The binder covered a patch of helices and loops on a Streptomyces NUDIX hydrolase, where exposed hydrophobic side chains lay among polar and charged ones. It was a 93-residue minibinder that met this surface with four strands.

Target: MWDGGSRTVLNGIGVHLHLEDAEGRVLLGLRHPDSKYAGDTWHYLAGRCEQESALTCLVREAWEEAGLVLDPADVELAHVVHVVDAPGRLPLMQLVFRARRWQGTPEIREPDKCLTWQWWPRHELPDRIVSYTRTAITAISEGRAYSQLGW

Starting binder: MSYTLNLFLEGASDKIKELAKELKDLPKFTLQMLEVSPKKGGKYRGLLLLKFNSDDDDDDEIKKKFEKELKKVKKIVEKYKDEVKVEIAVLER

Computed backbone of the complex, before any changes:
């Protein structure tokens, strides 16, 4: 419990799915243009943790957004981006999980949020990509565990 | 070849746990994980993972037995249809 004279703040938890195909391409989704955050921009399959564990959130979001079936035993934490999206916003811990295997082909299950899924060569990422997603993809290829942005 | 079921559940916490207990009692499955967590609106979510157990080495026999046992899972799930919303995803390895 932190209170009174403390300046500590809560951080939201985001979960992100980093998948690589046999050619080393990374799966990204194109956010709907009408999204209040980062519309018409490429991003990981992602979700915000509610009152749930990060792995449960990831498994649920992969199914709900894209019909992808994950086993937590095939998933590992690959990177964390500690980010502030805008001045005055509370910080977020963006947890990036890599799955060694999964089942299914990405489906557009939430068309009001995501227009399409594509596999992108990691060295030819789209220009319109969420900055911490680009940071994470680069950092994972370099074997780094942590990045920070927007501070 | 092996099979895991990912069951995505929504309903009252006690009903999700009752359903999970019945599924845990099925002899051909091992409960790998159950997490029950609140969501908006006073309902709960559940994530239930069941691993199918098989002694066979032949993939066709494993699949046939899995499909028979999956029907038992679906029968139990049907008993709760008015109380727990369920989606079942099959992971085949």
């Amino acid at each position: 419990m932190w209170d009174g004279g403390s300046r500590t703040v809560l951080n939201g938890i985001g979960v992100h799915l980093h998948l690589e195909d046999a050619e080393g391409r990374v799966l990204l989704g194109l956010r709907h243009p009408d999204s209040k955050y980062a519309g018409d921009t490429w991003h990981y399959l992602a979700g915000r943790c509610e009152q749930e564990s990060a792995l449960t959130c990831l498994v649920r979001e992969a199914w709900e957004e894209a019909g992808l079936v994950l086993d937590p035993a095939d998933v590992e934490l690959a990177h964390v981006v500690h980010v502030v999206d805008a001045p005055g916003r509370l910080p977020l811990m963006q947890l990036v999980f890599r799955a060694r295997r999964w089942q299914g082909t990405p489906e557009i299950r939430e068309p009001d949020k995501c227009l399409t899924w594509q596999w992108w060569p990691r060295h030819e990422l789209p220009d319109r990509i969420v900055s911490y997603t680009r940071t994470a993809i680069t950092a994972i290829s370099e074997g780094r565990a942590y990045s920070q942005l927007g501070w | 070849m092996s099979y895991t079921l990912n069951l995505f559940l929504e309903g009252a916490s006690d009903k999700i746990k009752e359903l999970a207990k019945e599924l845990k009692d099925l002899p051909k499955f091992t409960l790998q994980m159950l997490e029950v967590s609140p969501k908006k609106g006073g309902k709960y979510r559940g994530l239930l993972l069941l691993k199918f157990n098989s002694d066979d080495d032949d993939d066709d026999e494993i699949k046939k037995k899995f499909e028979k046992e999956l029907k038992k899972v679906k029968k139990i799930v049907e008993k709760y249809k008015d109380e727990v919303k369920v989606e079942i995803a099959v992971l085949e390895r």

All structures and binding effects described here came from computational prediction, not from experiment. Each variant was compared with the parent, the best design up to that point.

## Variant 1

L47W/E87W/L91S/R93E altered two binder strands. On the target, Leu47 had touched Thr56 and Val59, Glu87 had hydrogen-bonded to Trp63, Leu91 had rested on Val69, Asp71 and Gln103, and Arg93 had formed salt bridges with Asp71 and Asp74. Predicted binding was far weaker, with no reliable pose. Placing glutamate beside two aspartates may have contributed.

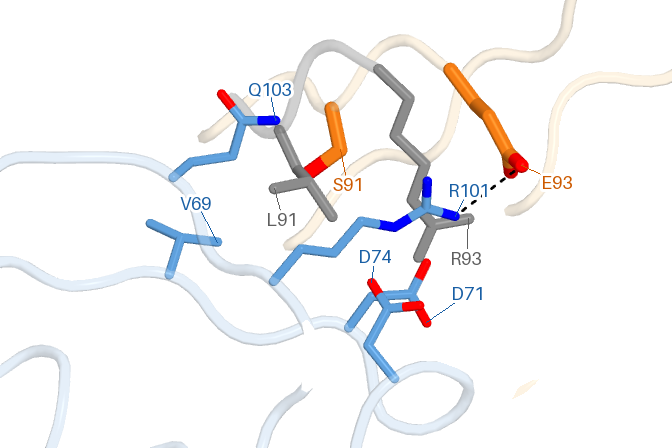
R93E and L91S near Val69, Asp71, Asp74 and Gln103, with old side chains gray, new ones orange and target residues blue. Here and below, any dashes link polar atoms that lie close in one sampled model; some don't hold up in repeat predictions, and the text doesn't count them.

## Variant 2

E35S shortened a side chain that hydrogen-bonded to target Ser53 and Thr56. The variant scored below the parent. Serine still touched Thr56 but lost the hydrogen bonds, probably for lack of reach.

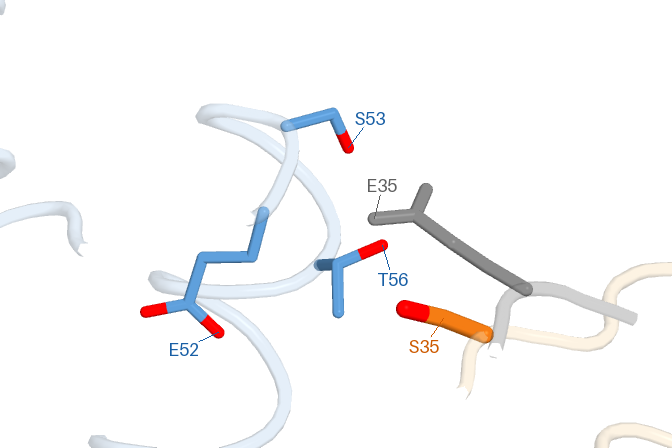
E35S beside target Glu52, Ser53 and Thr56.

## Variant 3

A89I enlarged a fourth-strand residue lying against target Trp63 and Val69. This was predicted to weaken binding. Isoleucine found no new partners, suggesting that its bulk was a burden between closely fitted surfaces.

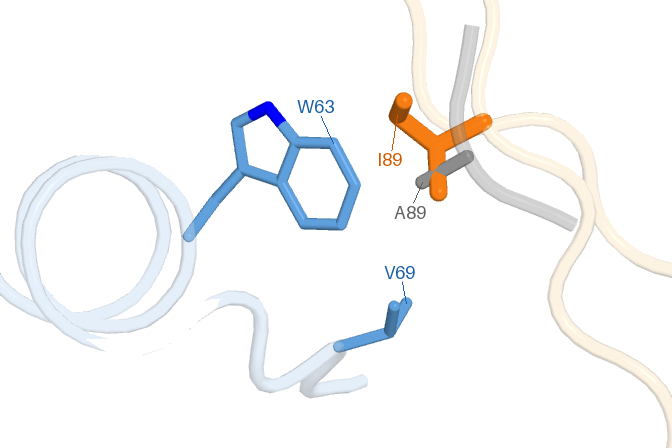
A89I with target Trp63 and Val69.

## Variant 4

F8I/P38K/K39N/R93E replaced Phe8, which sat on target Val59, Arg60 and Trp63; Pro38, which touched Gln51; Lys39, which grazed Glu50; and Arg93, the partner of Asp71 and Asp74. It scored far below the parent and could not be placed with confidence. Lost aromatic packing and the charge reversal were both plausible causes.

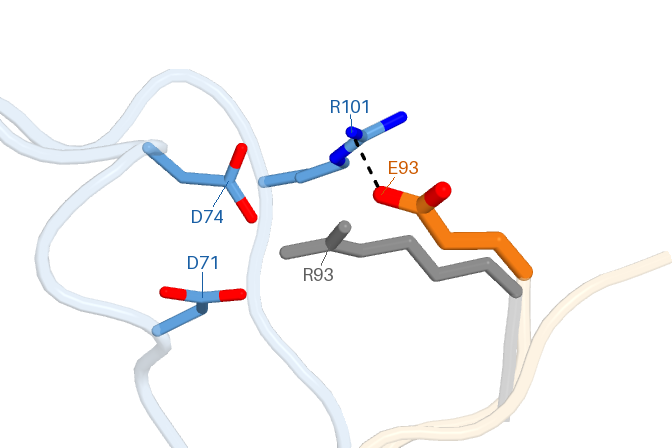
R93E near target Asp71, Asp74 and Arg101.

## Variant 5

L49W put a large ring where the third strand met target Pro72. Predicted binding became much weaker. Tryptophan reached Val59 as well as Pro72, but binder Phe8 lost touch with Arg60. The ring may have crowded the interface despite its extra contact.

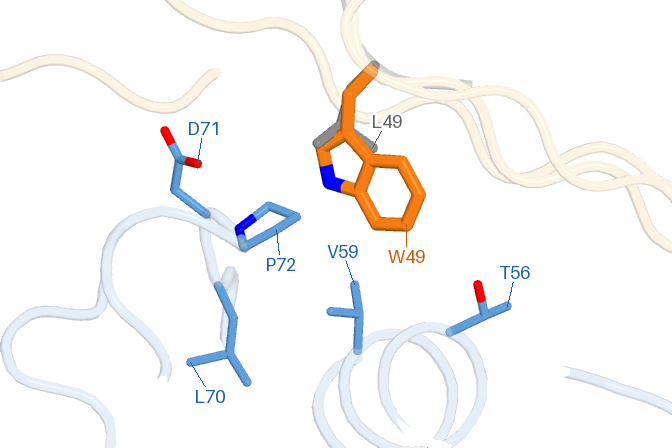
L49W among target Thr56, Val59, Leu70 and Pro72.

## Variant 6

L91I reshaped the side chain against target Val69, Asp71 and Gln103. The variant scored level with the parent. Isoleucine gave up Gln103 but kept the others, so a similar hydrophobic residue apparently sufficed.

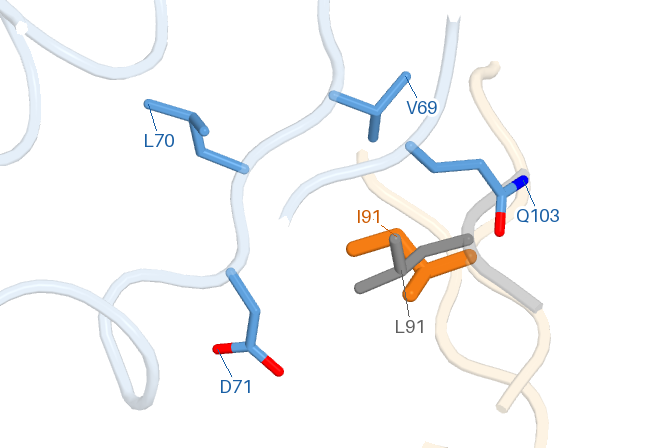
L91I beside target Val69, Asp71 and Gln103.

## Variant 7

E35F/S37E/L47S/R93P changed Glu35, bonded to target Ser53 and Thr56; Ser37, against Glu52; Leu47, on Thr56 and Val59; and Arg93, paired with the aspartates. The set was predicted to weaken binding greatly, and no dependable pose emerged. It removed polar and hydrophobic anchors together and brought acid toward an acidic loop, leaving several possible explanations.

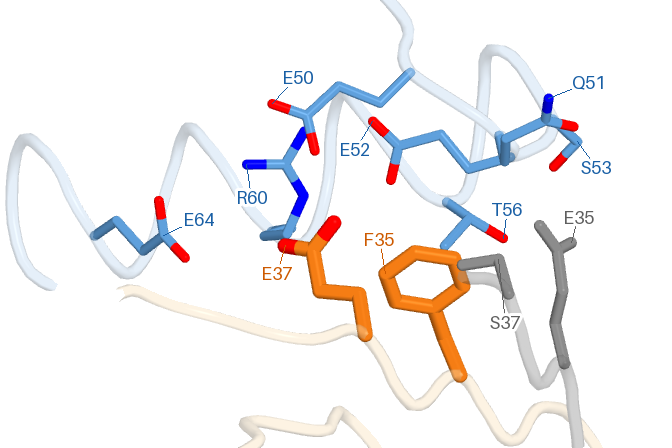
E35F and S37E near target Glu50, Glu52, Ser53 and Thr56.

## Variant 8

In P38V/R45E/A89R/E92I, the old residues had touched target Gln51 (Pro38), formed a salt bridge with Glu50 (Arg45), lain on Trp63 and Val69 (Ala89), and made a backbone hydrogen bond to Gln103 (Glu92). The variant fell far below the parent, its placement uncertain. Repulsion from Glu50 or crowding at binder position 89 could have been responsible.

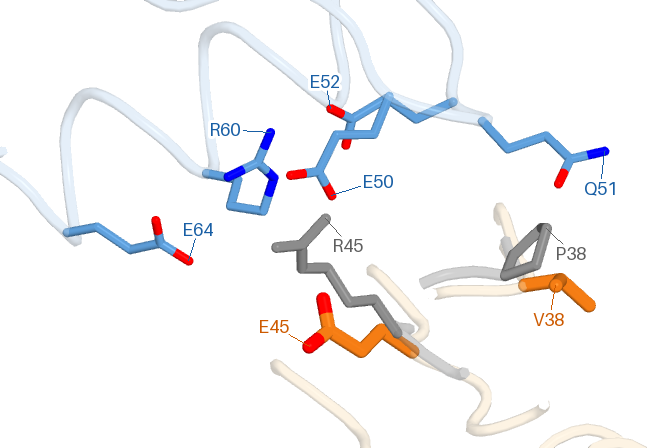
R45E and P38V near target Glu50, Gln51 and Arg60.

## Variant 9

L31N/E35Y/P38D/A89K replaced Leu31, which had no consistent target contact, along with Glu35 at target Ser53 and Thr56, Pro38 at Gln51, and Ala89 at Trp63 and Val69. Predicted binding was much weaker. Tyr35 hydrogen-bonded to Glu50 and lay against Gln51, Glu52, Thr56 and Arg60, while Lys89 kept alanine's partners. However, Asp38 lost contact and binder Phe8 left Val59 and Arg60, suggesting a less favorable seating.

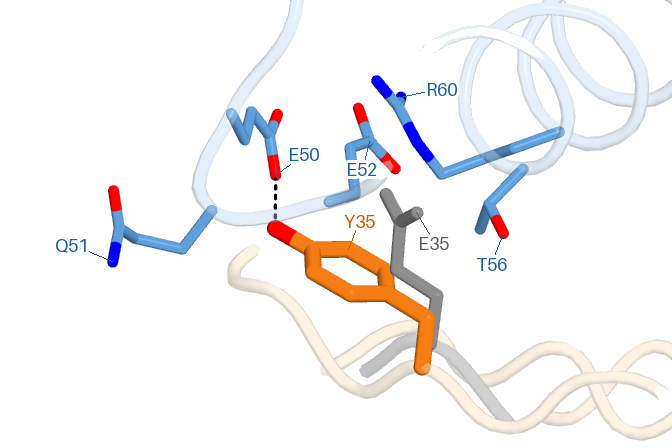
E35Y with target Glu50, Gln51, Glu52, Thr56 and Arg60, the old binder overlaid on the new pose.

## Variant 10

S37T/L47W/A89Y/E92D affected the binder's contacts with target Glu52 (Ser37), Thr56 and Val59 (Leu47), Trp63 and Val69 (Ala89), and Gln103 (the Glu92 backbone). It scored far below the parent, without a trustworthy pose. Two large rings in the hydrophobic center may have held the surfaces apart.

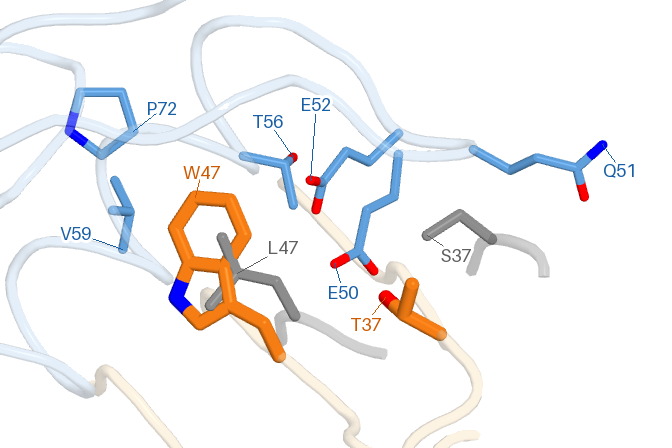
L47W and S37T near target Glu52, Thr56 and Val59.

## Variant 11

A89L replaced the methyl group facing target Trp63 and Val69. Predicted binding was weaker. Leucine kept the same partners, as isoleucine had, so the likely problem was size rather than a particular branching pattern.

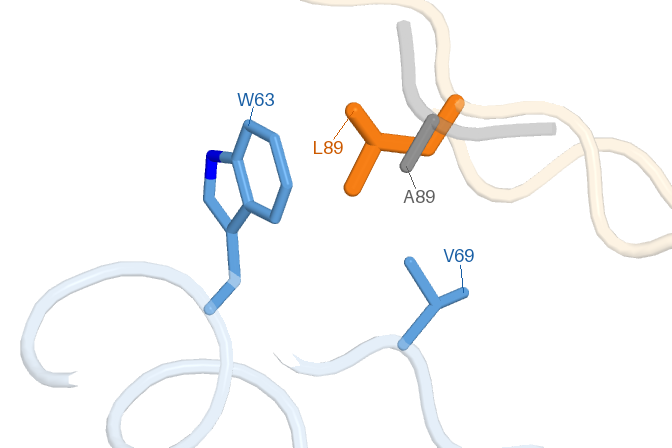
A89L with target Trp63 and Val69.

## Variant 12

N6Y/F8V/P38Y/L47V changed Asn6, hydrogen-bonded to the backbone of target Leu70; Phe8, on Val59, Arg60 and Trp63; Pro38, on Gln51; and Leu47, on Thr56 and Val59. Together they were predicted to weaken binding sharply, leaving the pose unresolved. The short valines may have left the target helix poorly covered, though neither was tried alone.

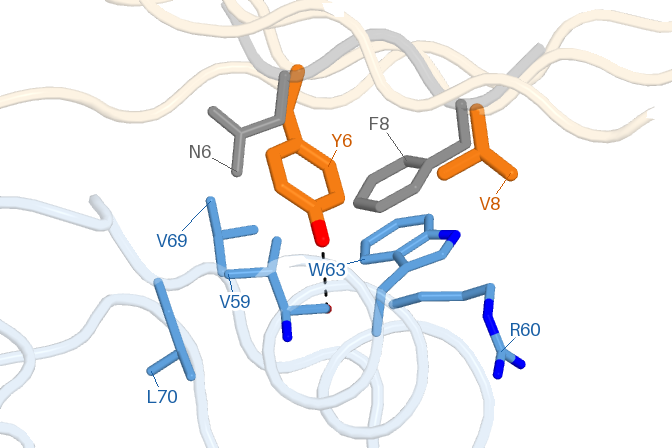
N6Y and F8V near target Val59, Trp63 and Leu70.

## Variant 13

A89G removed the side chain that touched target Trp63 and Val69. It scored above the parent and was carried forward. Glycine only brushed those residues; binder Asn6 gained contact with Val69, while Val90 lost its backbone hydrogen bond to Gln103. These contacts did not clearly explain the gain, but the results with isoleucine and leucine also suggested that space here was scarce.

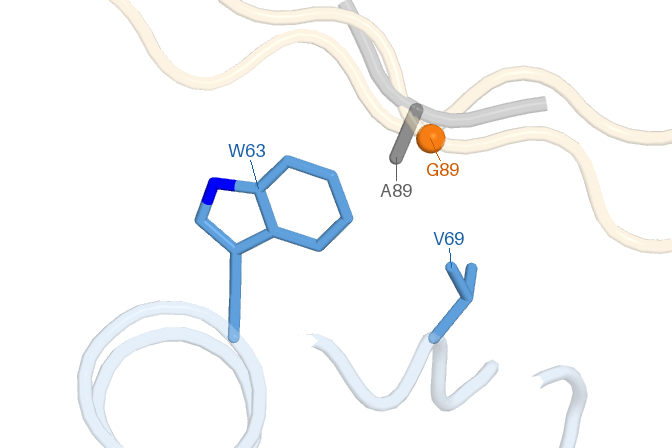
A89G with target Trp63 and Val69.

## Variant 14

T4H/F8Y/E35S/S37H was made on the Gly89 parent. There Thr4 grazed target Asp71, Phe8 covered Val59 and Trp63, Glu35 bonded to Ser53 and Thr56, and Ser37 touched Glu52. Predicted binding was essentially unchanged, and the parent stayed. His4 hydrogen-bonded to Asp71 and His37 to Glu50, while binder Arg45 and Glu87 gained salt bridges to Glu64 and Arg109. These may have offset Ser35's missing hydrogen bonds and Tyr8's loss of Val59.

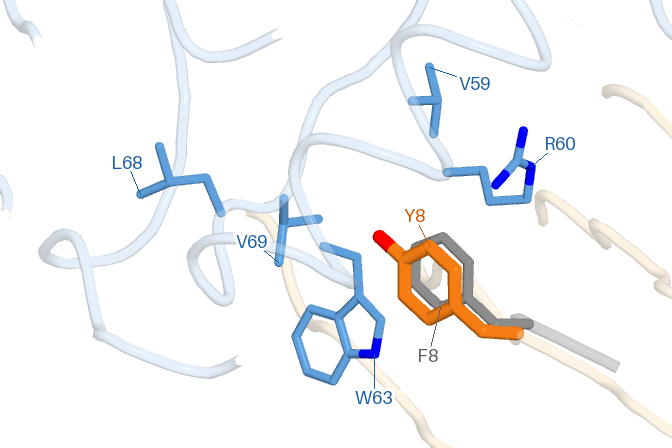
F8Y near target Val59, Arg60 and Trp63.

## Variant 15

F8M exchanged the ring on target Val59 and Trp63 for a flexible chain. The result scored below the parent. Methionine retained only Trp63, and probably covered the helix less well than a flat ring.

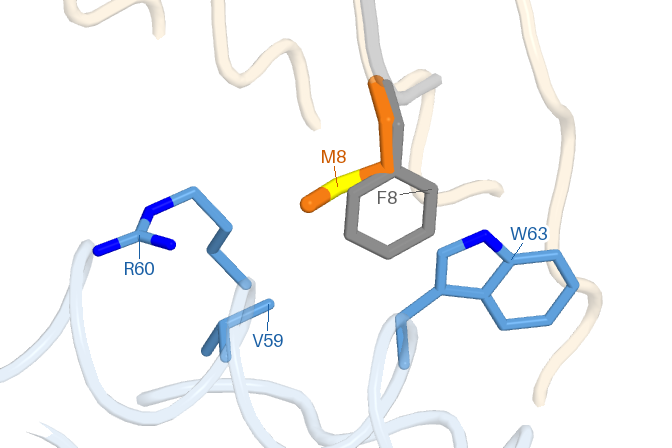
F8M beside target Val59, Arg60 and Trp63.

## Variant 16

F8W/E35R/L47A/E92Y replaced Phe8 at target Val59 and Trp63, Glu35 at Ser53 and Thr56, Leu47 at Thr56 and Val59, and Glu92, whose backbone bonded to Gln103. Predicted binding was far weaker, and no convincing pose was found. Three neighboring contacts along the target helix changed at once, perhaps spoiling their joint fit.

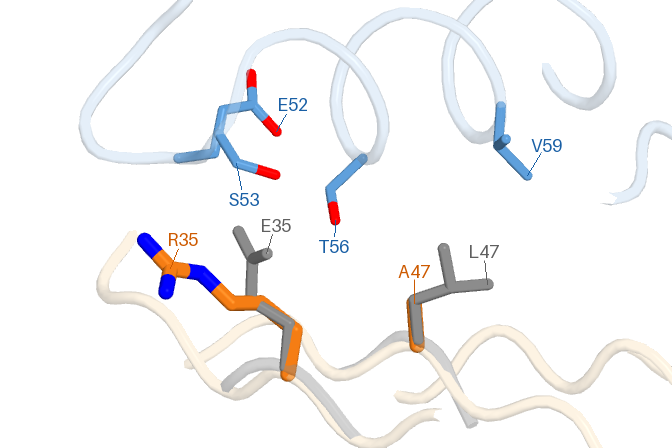
E35R and L47A near target Ser53, Thr56 and Val59, the variant overlaid on the earlier design's pose.

## Variant 17

M33Y/L49V/E67K/L91M changed Met33, which skimmed target Thr56 and Pro72; Leu49, on Pro72; Glu67, in a binder helix without lasting target contact; and Leu91, on Val69, Leu70 and Gln103. Predicted binding was stronger, and all four were kept. Tyr33 lay against Leu55 and Pro72 and hydrogen-bonded to Thr56. Val49 retained Pro72, Met91 added Asp71 and Trp102, and Lys67 stayed clear. Broader packing and the new hydrogen bond probably helped, but no substitution could be credited separately.

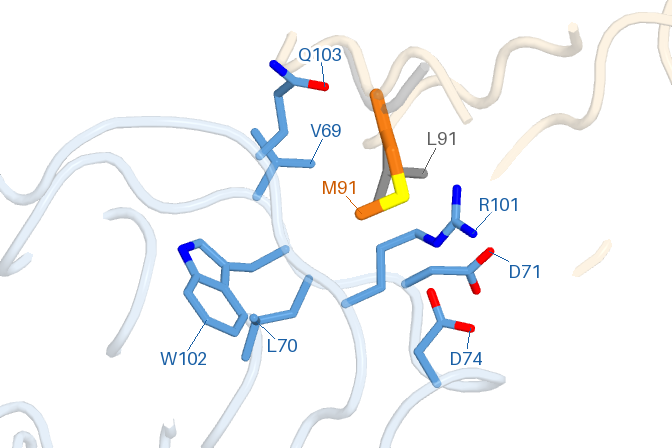
L91M among target Val69, Leu70, Asp71, Trp102 and Gln103.

## The resulting design

The best design overall carried M33Y/L49V/E67K/A89G/L91M. It scored above the starting binder and had a confidently predicted interface.

Final binder: MSYTLNLFLEGASDKIKELAKELKDLPKFTLQYLEVSPKKGGKYRGLLVLKFNSDDDDDDEIKKKFKKELKKVKKIVEKYKDEVKVEIGVMER

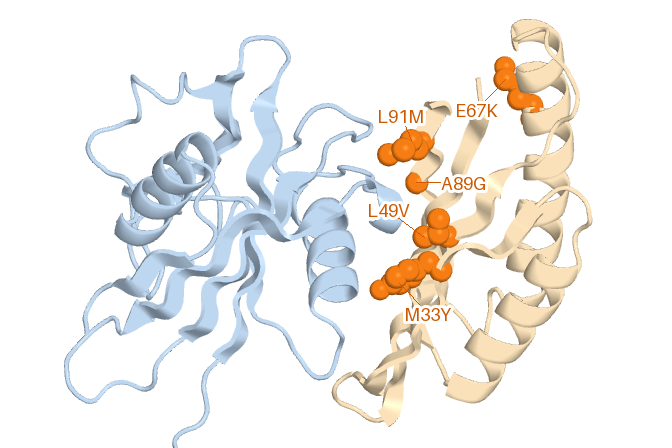
The final complex, with the target pale blue, the binder pale orange and side chains differing from the start as orange spheres.

## What this target wants

The predictions favored a close hydrophobic fit over target Val59, Trp63, Val69 and Pro72. On the binder, that meant phenylalanine at 8, leucine at 47, a modest aliphatic residue at 49 and glycine at 89. Position 91 accepted leucine, isoleucine or methionine. Tyr33 offered both a ring for packing and a hydroxyl for target Thr56, although it and Met91 were assessed only in combination.

Polar contacts surrounded this center. Binder Glu35 bonded to target Ser53 and Thr56, and shortening it alone weakened predicted binding. Binder Asn6 bonded to the Leu70 backbone, Glu87 to Trp63, and the Glu92 backbone to Gln103. Binder Arg45 paired with target Glu50, and Arg93 with Asp71 and Asp74.

The predictions most clearly disfavored tryptophan at binder position 49, larger side chains at 89 and methionine at 8. They also argued against acidic residues at 45 or 93 and against replacing Leu47, though that evidence came only from variants with several substitutions.